# Side-chain changes in an antibody Fv designed against PTS fructose transporter subunit IIB

The target is subunit IIB of a PTS fructose transporter from Enterococcus.

Target sequence: MTKIVAVTACIAGIAHTYMAKANLEKFAKKKGLDIKVETQGAMGIENKLSISDVSEADVVIFAVDTNVSERGRFDGKPILTVGTSEVVKDGEETIDEAIALINK

Starting Fv, numbered sequentially along each chain: VH: QVQLQQSGPRLVRPSQTLSLTCAISGDSISREGSIYSWIRQSPSRGLEWLGRTLRHRGFTNKYAVSVESRITVNPDTSRNQFTLQLNSVTPEDTALYYCAREVIDLETLTQEEYWGQGTLVTVSS VL: QSALTQPASVSGSPGQSITISCTGTSSDLGSETYVHWYQQHPDKAPKVLLYEDDIRASGVSSRFSGSKSGNTASLTISGLQAEDQADYHCQSILEDGIAVFGGGTKLTVL

Structure prediction before any mutation:
């Protein structure tokens, strides 16, 4: 099963971080994909991705409007970077783009 | 239908504590990701954001720098309300006080905002 | 003075377009902030028109639009109507989650 890990981050707004997370989870589930989403927002890092979570992932999504904290965890992985608003507007396309990155 | 109903005194003496209550009907104060704010308005200063509490498992507060030493926003889940407490008031705290609720809907990916009716508070001897 | 600067007043005729500006420092209104716009009729609570720079609130006419460039946010009202006569406030949500308001703009429809 394809495994995706993601980070959502939006410092100024609270809602975008969680809306982006919810939409990624919705469309990954719809496509039968495994996903785990870390949030980096007003409450700090939550659902922090472990070394094994990242190691087992086929692709990483950064759904972010700011820099990702502890970005070195993701070195060497294929990474799709998009804004939070784009994920809220079209989570399915974000997931499809991430899948396409795996096959390159 | 969500509504916010304000209550509290209209006259407070200088140096006392101003306490206002905002009761929420139609939804829970504990709804994850909801934001509860206090804003005031006066002719001389316009709209002034005072502070908020954020519901994310618990409640986390942020306050405007201008009032942070004097302000507390208190959620009360048992009564489905939140309060403003502003200590050591002066006549410059005279204003129309509003409470507001910002809510996200994760199913529709929308954001909505609700305001109380306003409470005019005069700080005077 | 308010953290964000708005013109005190603007006016326009029915059918015209007008723009209200909102300017701050980079920390008060820059790339790491989001701007909301509020409409307030006399004796009423403010009502959000736009949130997060350019996203219209539910039920708000497409005649209202927003943008942000550098340290300036703009509200544009096209096809001006008599009921648009109101006060307009910008609010910036800062990087740390604190909010600040502009001084407000009175729009008169002539």
């Amino acid at each position: 099963m394809t495994k995706i890990v993601a980070v959502t981050a939006c410092i100024a707004g609270i809602a975008h971080t969680y809306m982006a997370k919810a939409n990624l989870e919705k469309f990954a589930k719809k496509k039968g994909l495994d996903i785990k989403v870390e949030t980096q927002g007003a409450m700090g890092i939550e659902n922090k991705l472990s070394i094994s979570d990242v190691s087992e992932a086929d692709v990483v999504i950064f759904a972010v409007d700011t820099n990702v904290s502890e970005r070195g965890r993701f070195d060497g992985k294929p990474i799709l970077t998009v804004g939070t608003s784009e994920v809220v507007k079209d989570g399915e396309e974000t997931i499809d783009e991430a899948i396409a990155l795996i096959n390159k | 239908q969500v509504q916010l109903q304000q209550s509290g005194p209209r006259l407070v003496r200088p140096s006392q504590t101003l306490s206002l209550t905002c009761a929420i009907s139609g939804d829970s104060i504990s709804r994850e990701g909801s934001i509860y704010s206090w804003i005031r308005q006066s002719p001389s200063r316009g709209l002034e954001w005072l502070g908020r509490t954020l519901r994310h498992r618990g409640f986390t507060n942020k306050y405007a720098v201008s009032v942070e030493s004097r302000i507390t926003v208190n959620p009360d889940t048992s009564r489905n309300q939140f309060t403003l407490q502003l200590n050591s008031v002066t006549p410059e705290d005279t204003a129309l006080y509003y409470c507001a609720r910002e809510v996200i809907d994760l199913e529709t990916l929308t954001q909505e905002e609700y305001w109380g009716q306003g409470t005019l508070v005069t700080v005077s001897s | 003075q308010s953290a964000l600067t708005q013109p005190a007043s603007v006016s326009g005729s029915p059918g015209q377009s007008i723009t209200i500006s909102c300017t701050g420092t980079s920390s008060d209104l820059g790339s790491e902030t989001y701007v909301h716009w509020y409409q307030q009729h006399p004796d009423k609570a403010p009502k959000v028109l736009l949130y997060e720079d350019d996203i219209r609130a539910s039920g708000v006419s497409s005649r209202f639009s927003g943008s942000k460039s550098g340290n300036t946010a703009s509200l544009t009202i096209s096809g001006l109507q008599a009921e648009d006569q109101a006060d307009y406030h910008c609010q910036s949500i800062l990087e740390d989650g604190i909010a600040v308001f502009g001084g407000g703009t009175k729009l008169t429809v002539l």

All structures are computed rather than measured, as is every judgment that a change strengthens, weakens or preserves binding.

(1) Methionine in place of VH Leu106 ties in predicted binding with the parent, the best design so far and here the starting Fv. The CDR-H3 leucine lies against Tyr18 and Met19 on a target helix, whereas methionine keeps only Tyr18. Elsewhere, VL Ile55 picks up target Met19 and VL Glu95 leaves target Ile11, so gains may offset losses. The parent is retained.

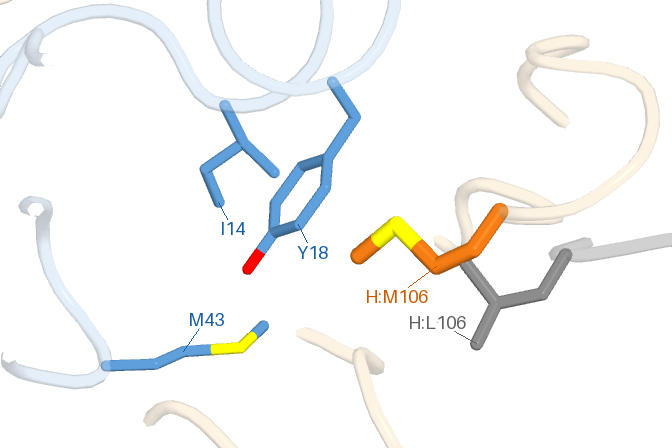
Methionine (orange) in place of VH Leu106 (gray) near target Ile14, Tyr18 and Met43 (blue), with the parent laid onto the new pose. In every panel, a dashed line is a polar contact in that particular model; only those that persist from model to model count as bonds in the text.

(2) The joint effect of methionine in place of VH Ile104 and arginine in place of VL Glu52 is predicted to be unfavorable for binding. In the parent, Ile104 of CDR-H3 rests against target Ala15 and Met19, and Glu52 of CDR-L2 hydrogen-bonds to target His16. The variant cannot be placed reliably on the target, so its contacts are unknown. Either the reshaped hydrophobic side chain or the reversed charge could be responsible, and neither is kept.

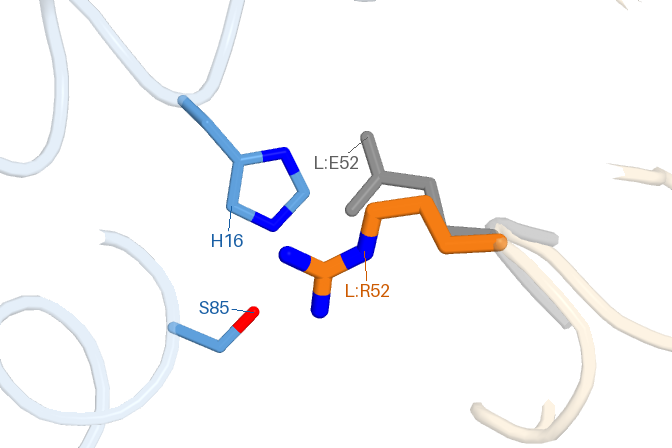
Arginine in place of VL Glu52 near target His16 and Ser85, with the variant laid onto the parent's pose.

(3) With lysine in place of VH Ile104 and serine in place of VL Tyr34, predicted affinity worsens. The CDR-L1 tyrosine covers target Cys10, Ala12 and Gly13 and hydrogen-bonds to target Asp65. Serine is much shorter, and lysine brings a charge to a nonpolar contact, but no dependable arrangement emerges for the variant and the two effects cannot be separated. Both changes are dropped.

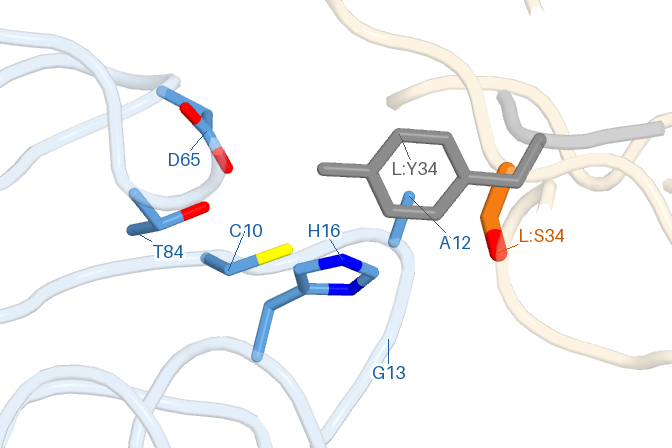
Serine in place of VL Tyr34, with target Cys10, Ala12, Gly13 and Asp65.

(4) The variant with aspartate in place of VL Tyr34 shows essentially unchanged binding in the prediction. Aspartate gives up the ring's contacts and the hydrogen bond to target Asp65, and merely grazes target Ile11. The contacts do not explain the tie, which suggests that the tyrosine contributes less than its footprint implies. The parent stands.

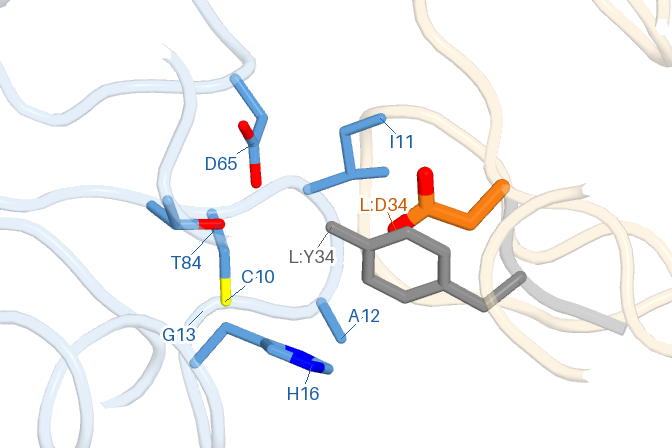
Aspartate in place of VL Tyr34, with target Cys10, Ile11, Ala12 and Asp65.

(5) Given phenylalanine in place of both VH Gly33 and VH Ile35, the variant is expected to surpass the parent in binding by a wide margin. Both positions lie in CDR-H1. Glycine makes no consistent contact, whereas Phe33 meets target Tyr18; Phe35 takes over the isoleucine's contact with target Ile14. The rings plausibly bury more of the helix's hydrophobic surface, although neither can be credited alone. This variant becomes the parent.

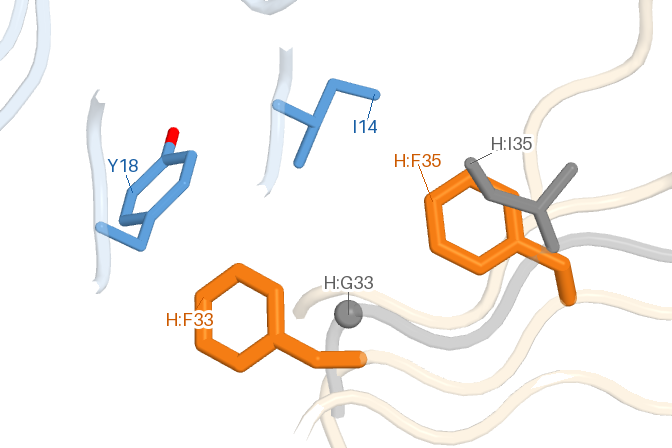
Phenylalanines in place of VH Gly33 and Ile35, with target Ile14 and Tyr18.

(6) The computed affinity of the variant with glutamate in place of VL Tyr34 is maintained. In this parent the tyrosine touches target His16 in addition to its earlier partners. Glutamate retains only target Ala12 and lacks the bond to target Asp65. Since both acidic replacements are tolerated, the ring and its hydrogen bond appear dispensable. With nothing gained, tyrosine stays.

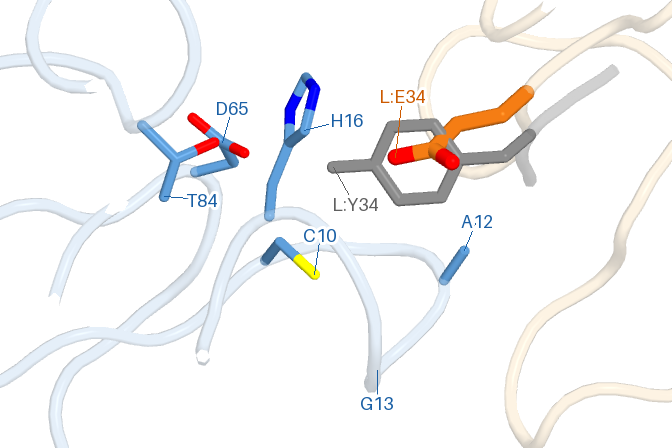
Glutamate in place of VL Tyr34, with target Cys10, Ala12, His16 and Asp65.

(7) Proline in place of VL Leu94, set against the parent, gives a tie in modelled binding. This CDR-L3 leucine only brushes target Ala12, and proline makes no lasting contact. The position seems peripheral enough to accept even a residue that restricts the backbone. The change is not carried forward.

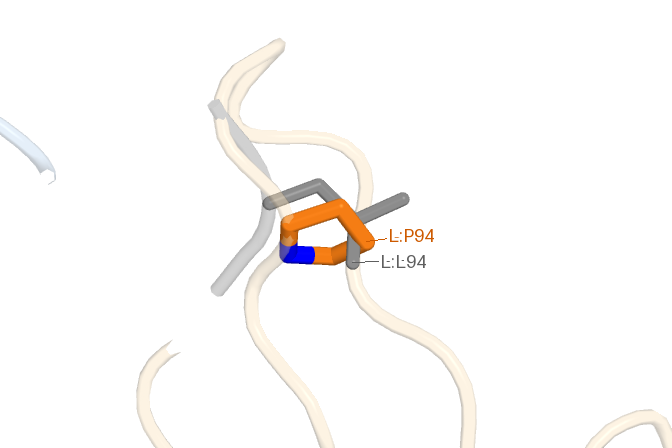
Proline in place of VL Leu94, with no target residue near enough to be drawn.

(8) The predicted effect of lysine in place of VH Arg57 is neutral for binding. The CDR-H2 arginine lies alongside Glu46 in a target loop and forms a salt bridge with it. Lysine loses the close packing but preserves the bridge, suggesting that either positive side chain can serve here. Arginine is retained.

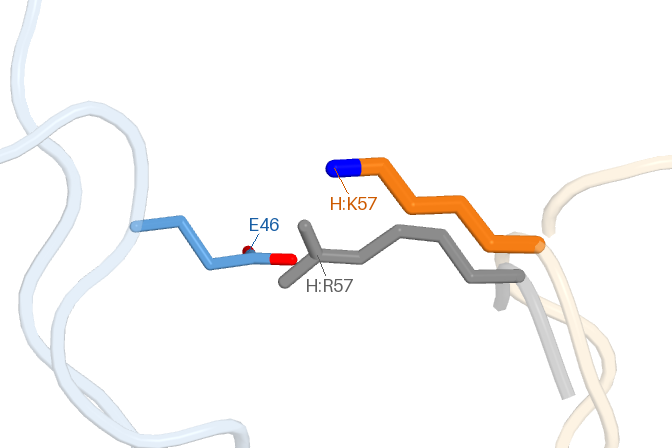
Lysine in place of VH Arg57, with target Glu46.

(9) With glutamine in place of VH Phe33 and alanine in place of VH Arg57, computed affinity worsens. Glutamine scarcely reaches target Tyr18, against which the ring sits in the parent, and alanine cannot form the salt bridge to target Glu46. An aromatic contact and a charge pair are given up together, so this step cannot apportion the loss. The parent is kept.

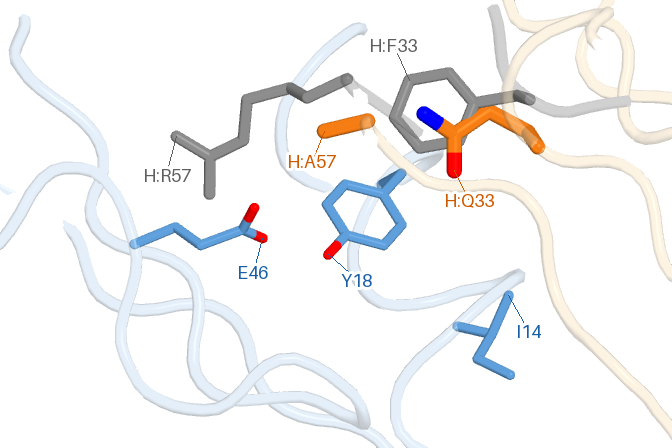
Glutamine in place of VH Phe33 and alanine in place of VH Arg57, with target Ile14, Tyr18 and Glu46.

(10) The variant with methionine in place of VH Leu106, now made on the parent bearing both phenylalanines, shows poorer predicted binding. Methionine keeps the leucine's contacts with target Tyr18 and Met19 and adds target Ala22, so the contacts do not account for the decline. The same change is neutral in step 1; its cost may depend on its surroundings, in which VH Phe33 now also engages target Tyr18. Leucine stays.

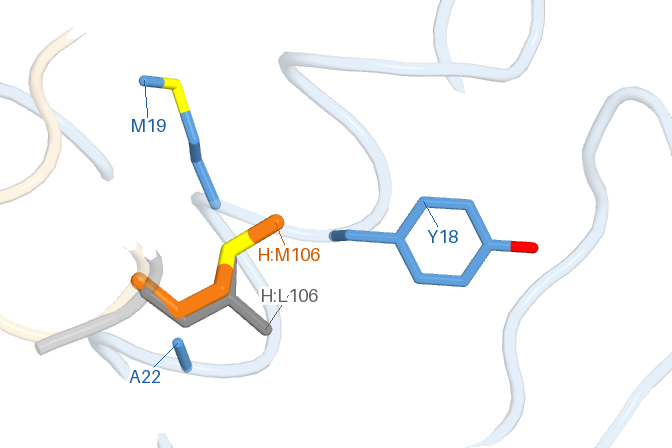
Methionine in place of VH Leu106, with target Tyr18, Met19 and Ala22.

(11) Given lysine in place of VH Leu109 and asparagine in place of VL Thr33, the variant is expected to fall short of the parent in binding. The CDR-H3 leucine spans target Met19 and Asn23. Lysine holds only Met19, with which VH Ile104 loses contact. In CDR-L1, asparagine forfeits the threonine's faint touch on target Ala12. A charge may unsettle the hydrophobic cluster around target Met19, but the lysine is not tested alone. Neither change is adopted.

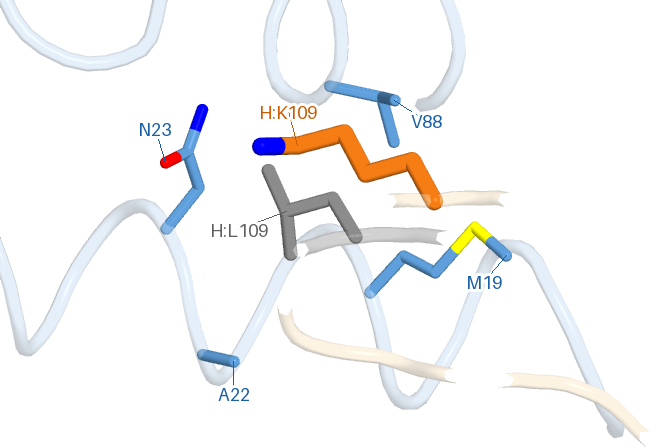
Lysine in place of VH Leu109, with target Met19, Ala22, Asn23 and Val88.

(12) The predicted affinity of the variant with leucine in place of VH Gln111 increases. The CDR-H3 glutamine contacts target Met19, yet leucine has no persistent target contact. The gains appear on the other chain: VL Tyr51 meets target Ala15, VL Glu52 hydrogen-bonds to the backbone of target Ile14, and VL Asp54 hydrogen-bonds to target His16. Meanwhile, packing is lost between VH His56 and target Tyr18, and between VL Glu52 and target His16. The benefit is probably indirect, perhaps through a shift in how VL sits against the helix. This variant becomes the parent.

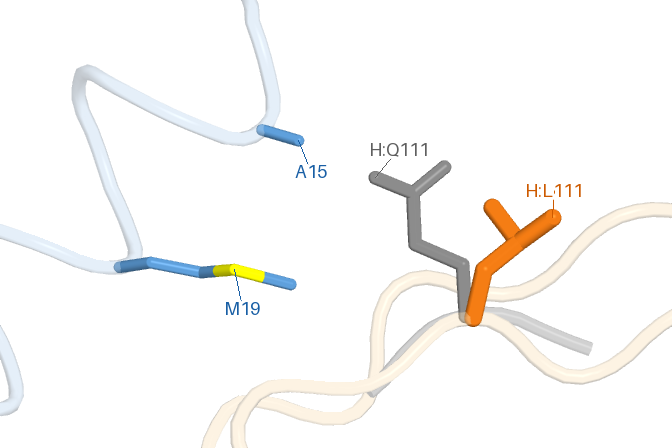
Leucine in place of VH Gln111, with target Ala15 and Met19.

(13) When tyrosine in place of VH Arg57 and histidine in place of VL Tyr34 are together compared with the parent, the predicted advantage goes to the parent. The new tyrosine only skims target Glu46, without a salt bridge. Histidine keeps target Cys10, Ala12 and Gly13 but not His16 or Asp65. The VL contacts gained in step 12 also disappear, while VL Glu52 again lies against target His16. Because position 34 tolerates greater contact losses in steps 4 and 6, the missing bridge or the VL rearrangement may matter more, though neither change is isolated. Both are discarded.

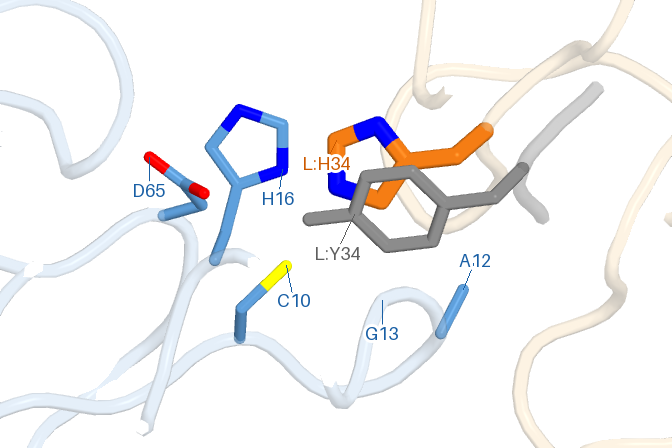
Histidine in place of VL Tyr34, with target Cys10, Ala12, Gly13, His16 and Asp65.

(14) The effect of alanine in place of VH Thr110 is computed to be unfavorable for binding. Both residues make only glancing contact with target Met19, but in the variant VL Ile55 loses target Ala15 and Met19. This CDR-H3 threonine may therefore help position CDR-L2 while doing little at the target surface itself. It is retained.

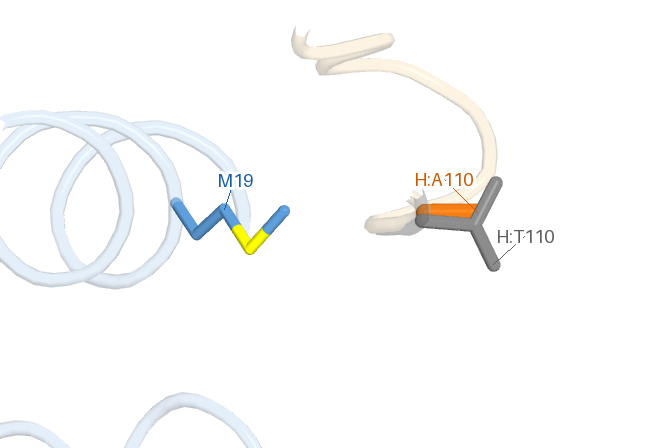
Alanine in place of VH Thr110, with target Met19.

(15) With tryptophan in place of VH Phe59 and glutamate in place of VH Leu111, modelled affinity worsens. Neither aromatic residue at position 59 of CDR-H2 engages the target steadily, while glutamate edges up to the nonpolar target residues Ala15 and Met19. VH Leu54 trades target Met43 for Ile14, VH Ile104 loses target Ile14, VL Tyr34 loses target Cys10, and VH His56 regains packing and a hydrogen bond with target Tyr18. A poorly accommodated charge could drive this rearrangement, but the tryptophan cannot be excluded. The parent stands.

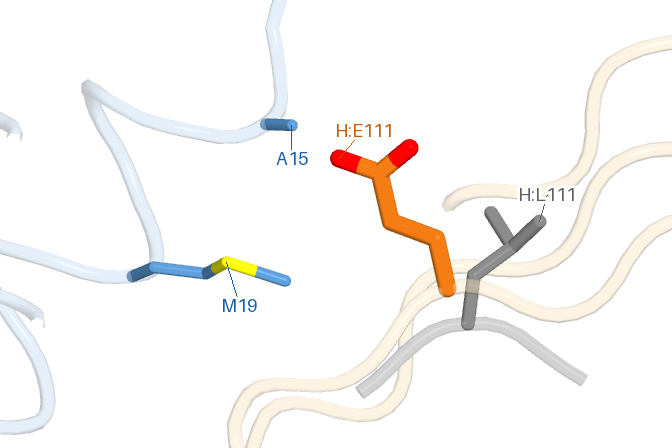
Glutamate in place of VH Leu111, with target Ala15 and Met19.

(16) The variant with alanine in place of VL Glu95 shows about the same predicted binding. The CDR-L3 glutamate leans on target Ile11, whereas alanine makes only slight contact with target Ile11 and Ala12. The carboxylate has no evident polar partner on the target, which may be why it is expendable. The change is not taken up.

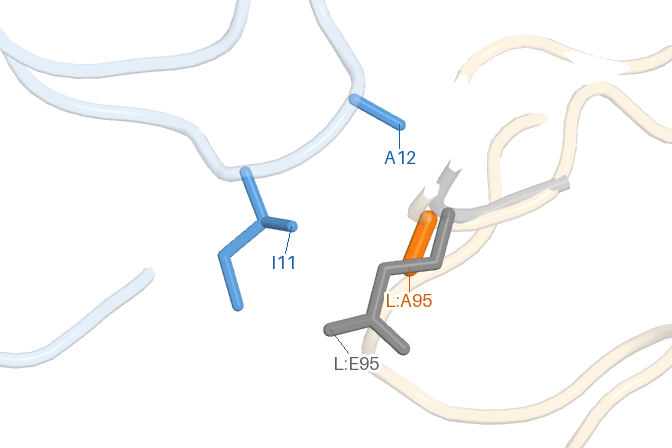
Alanine in place of VL Glu95, with target Ile11 and Ala12.

(17) Given serine in place of VL Glu52, the variant is expected to bind less well than the parent. Glutamate sits against target Gly13 and Ala15 and hydrogen-bonds to the backbone of target Ile14, Ala15 and His16, as well as to the His16 side chain. A carboxylate suits the start of a helix, where backbone amides lack helical partners. Serine still touches and bonds to His16 but loses the backbone bonds, the likely cause of the decline. VL Tyr51 also leaves target Ala15, and VH Leu54, His56 and Ile104 alter their contacts as in step 15. Glutamate is kept.

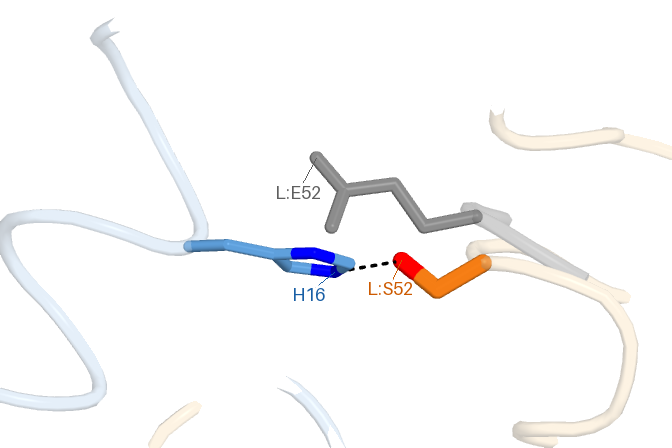
Serine in place of VL Glu52 near target His16, with the parent laid onto the new pose.

The best design overall is that of step 12, which carries phenylalanine in place of both VH Gly33 and VH Ile35, and leucine in place of VH Gln111. It is predicted to bind far better than the starting Fv, and its interface is modelled with confidence.

Final Fv: VH: QVQLQQSGPRLVRPSQTLSLTCAISGDSISREFSFYSWIRQSPSRGLEWLGRTLRHRGFTNKYAVSVESRITVNPDTSRNQFTLQLNSVTPEDTALYYCAREVIDLETLTLEEYWGQGTLVTVSS VL: QSALTQPASVSGSPGQSITISCTGTSSDLGSETYVHWYQQHPDKAPKVLLYEDDIRASGVSSRFSGSKSGNTASLTISGLQAEDQADYHCQSILEDGIAVFGGGTKLTVL

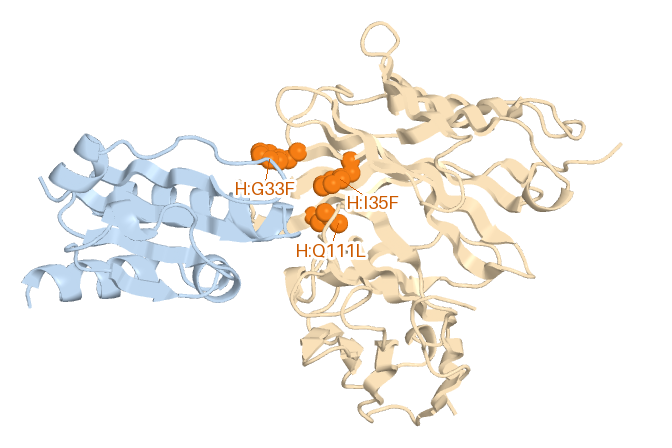
The whole final complex, with the target pale blue, the binder pale orange and the side chains that differ from the start as orange spheres.

The predictions favor a binder that covers the target helix from Ile14 to Asn23 with hydrophobic side chains. Phenylalanines at VH 33 and 35, introduced together, meet target Ile14 and Tyr18, while the branched aliphatic residues VH Ile104, Leu106 and Leu109 gather around target Met19. Threonine at VH 110 and leucine at VH 111 are also preferred despite little direct contact, apparently because they support the fit of VL.

Among polar contacts, the predictions favor glutamate at VL 52 to engage the backbone at the start of the helix, accompanied in the model by VL Asp54, which bonds to target His16 and Ser85. Arginine and lysine serve about equally at VH 57, opposite target Glu46. VL 34, 94 and 95 accept the single changes tried, without predicted gain.

The predictions disfavor shortening VL Glu52 to serine or VH Thr110 to alanine, and methionine at VH 106 once the phenylalanines are present. Less certainly, because the evidence comes from paired changes, they also argue against charges at VH 104, 109 or 111, a reversed charge at VL 52, and giving up the ring at VH 33 or the positive charge at VH 57.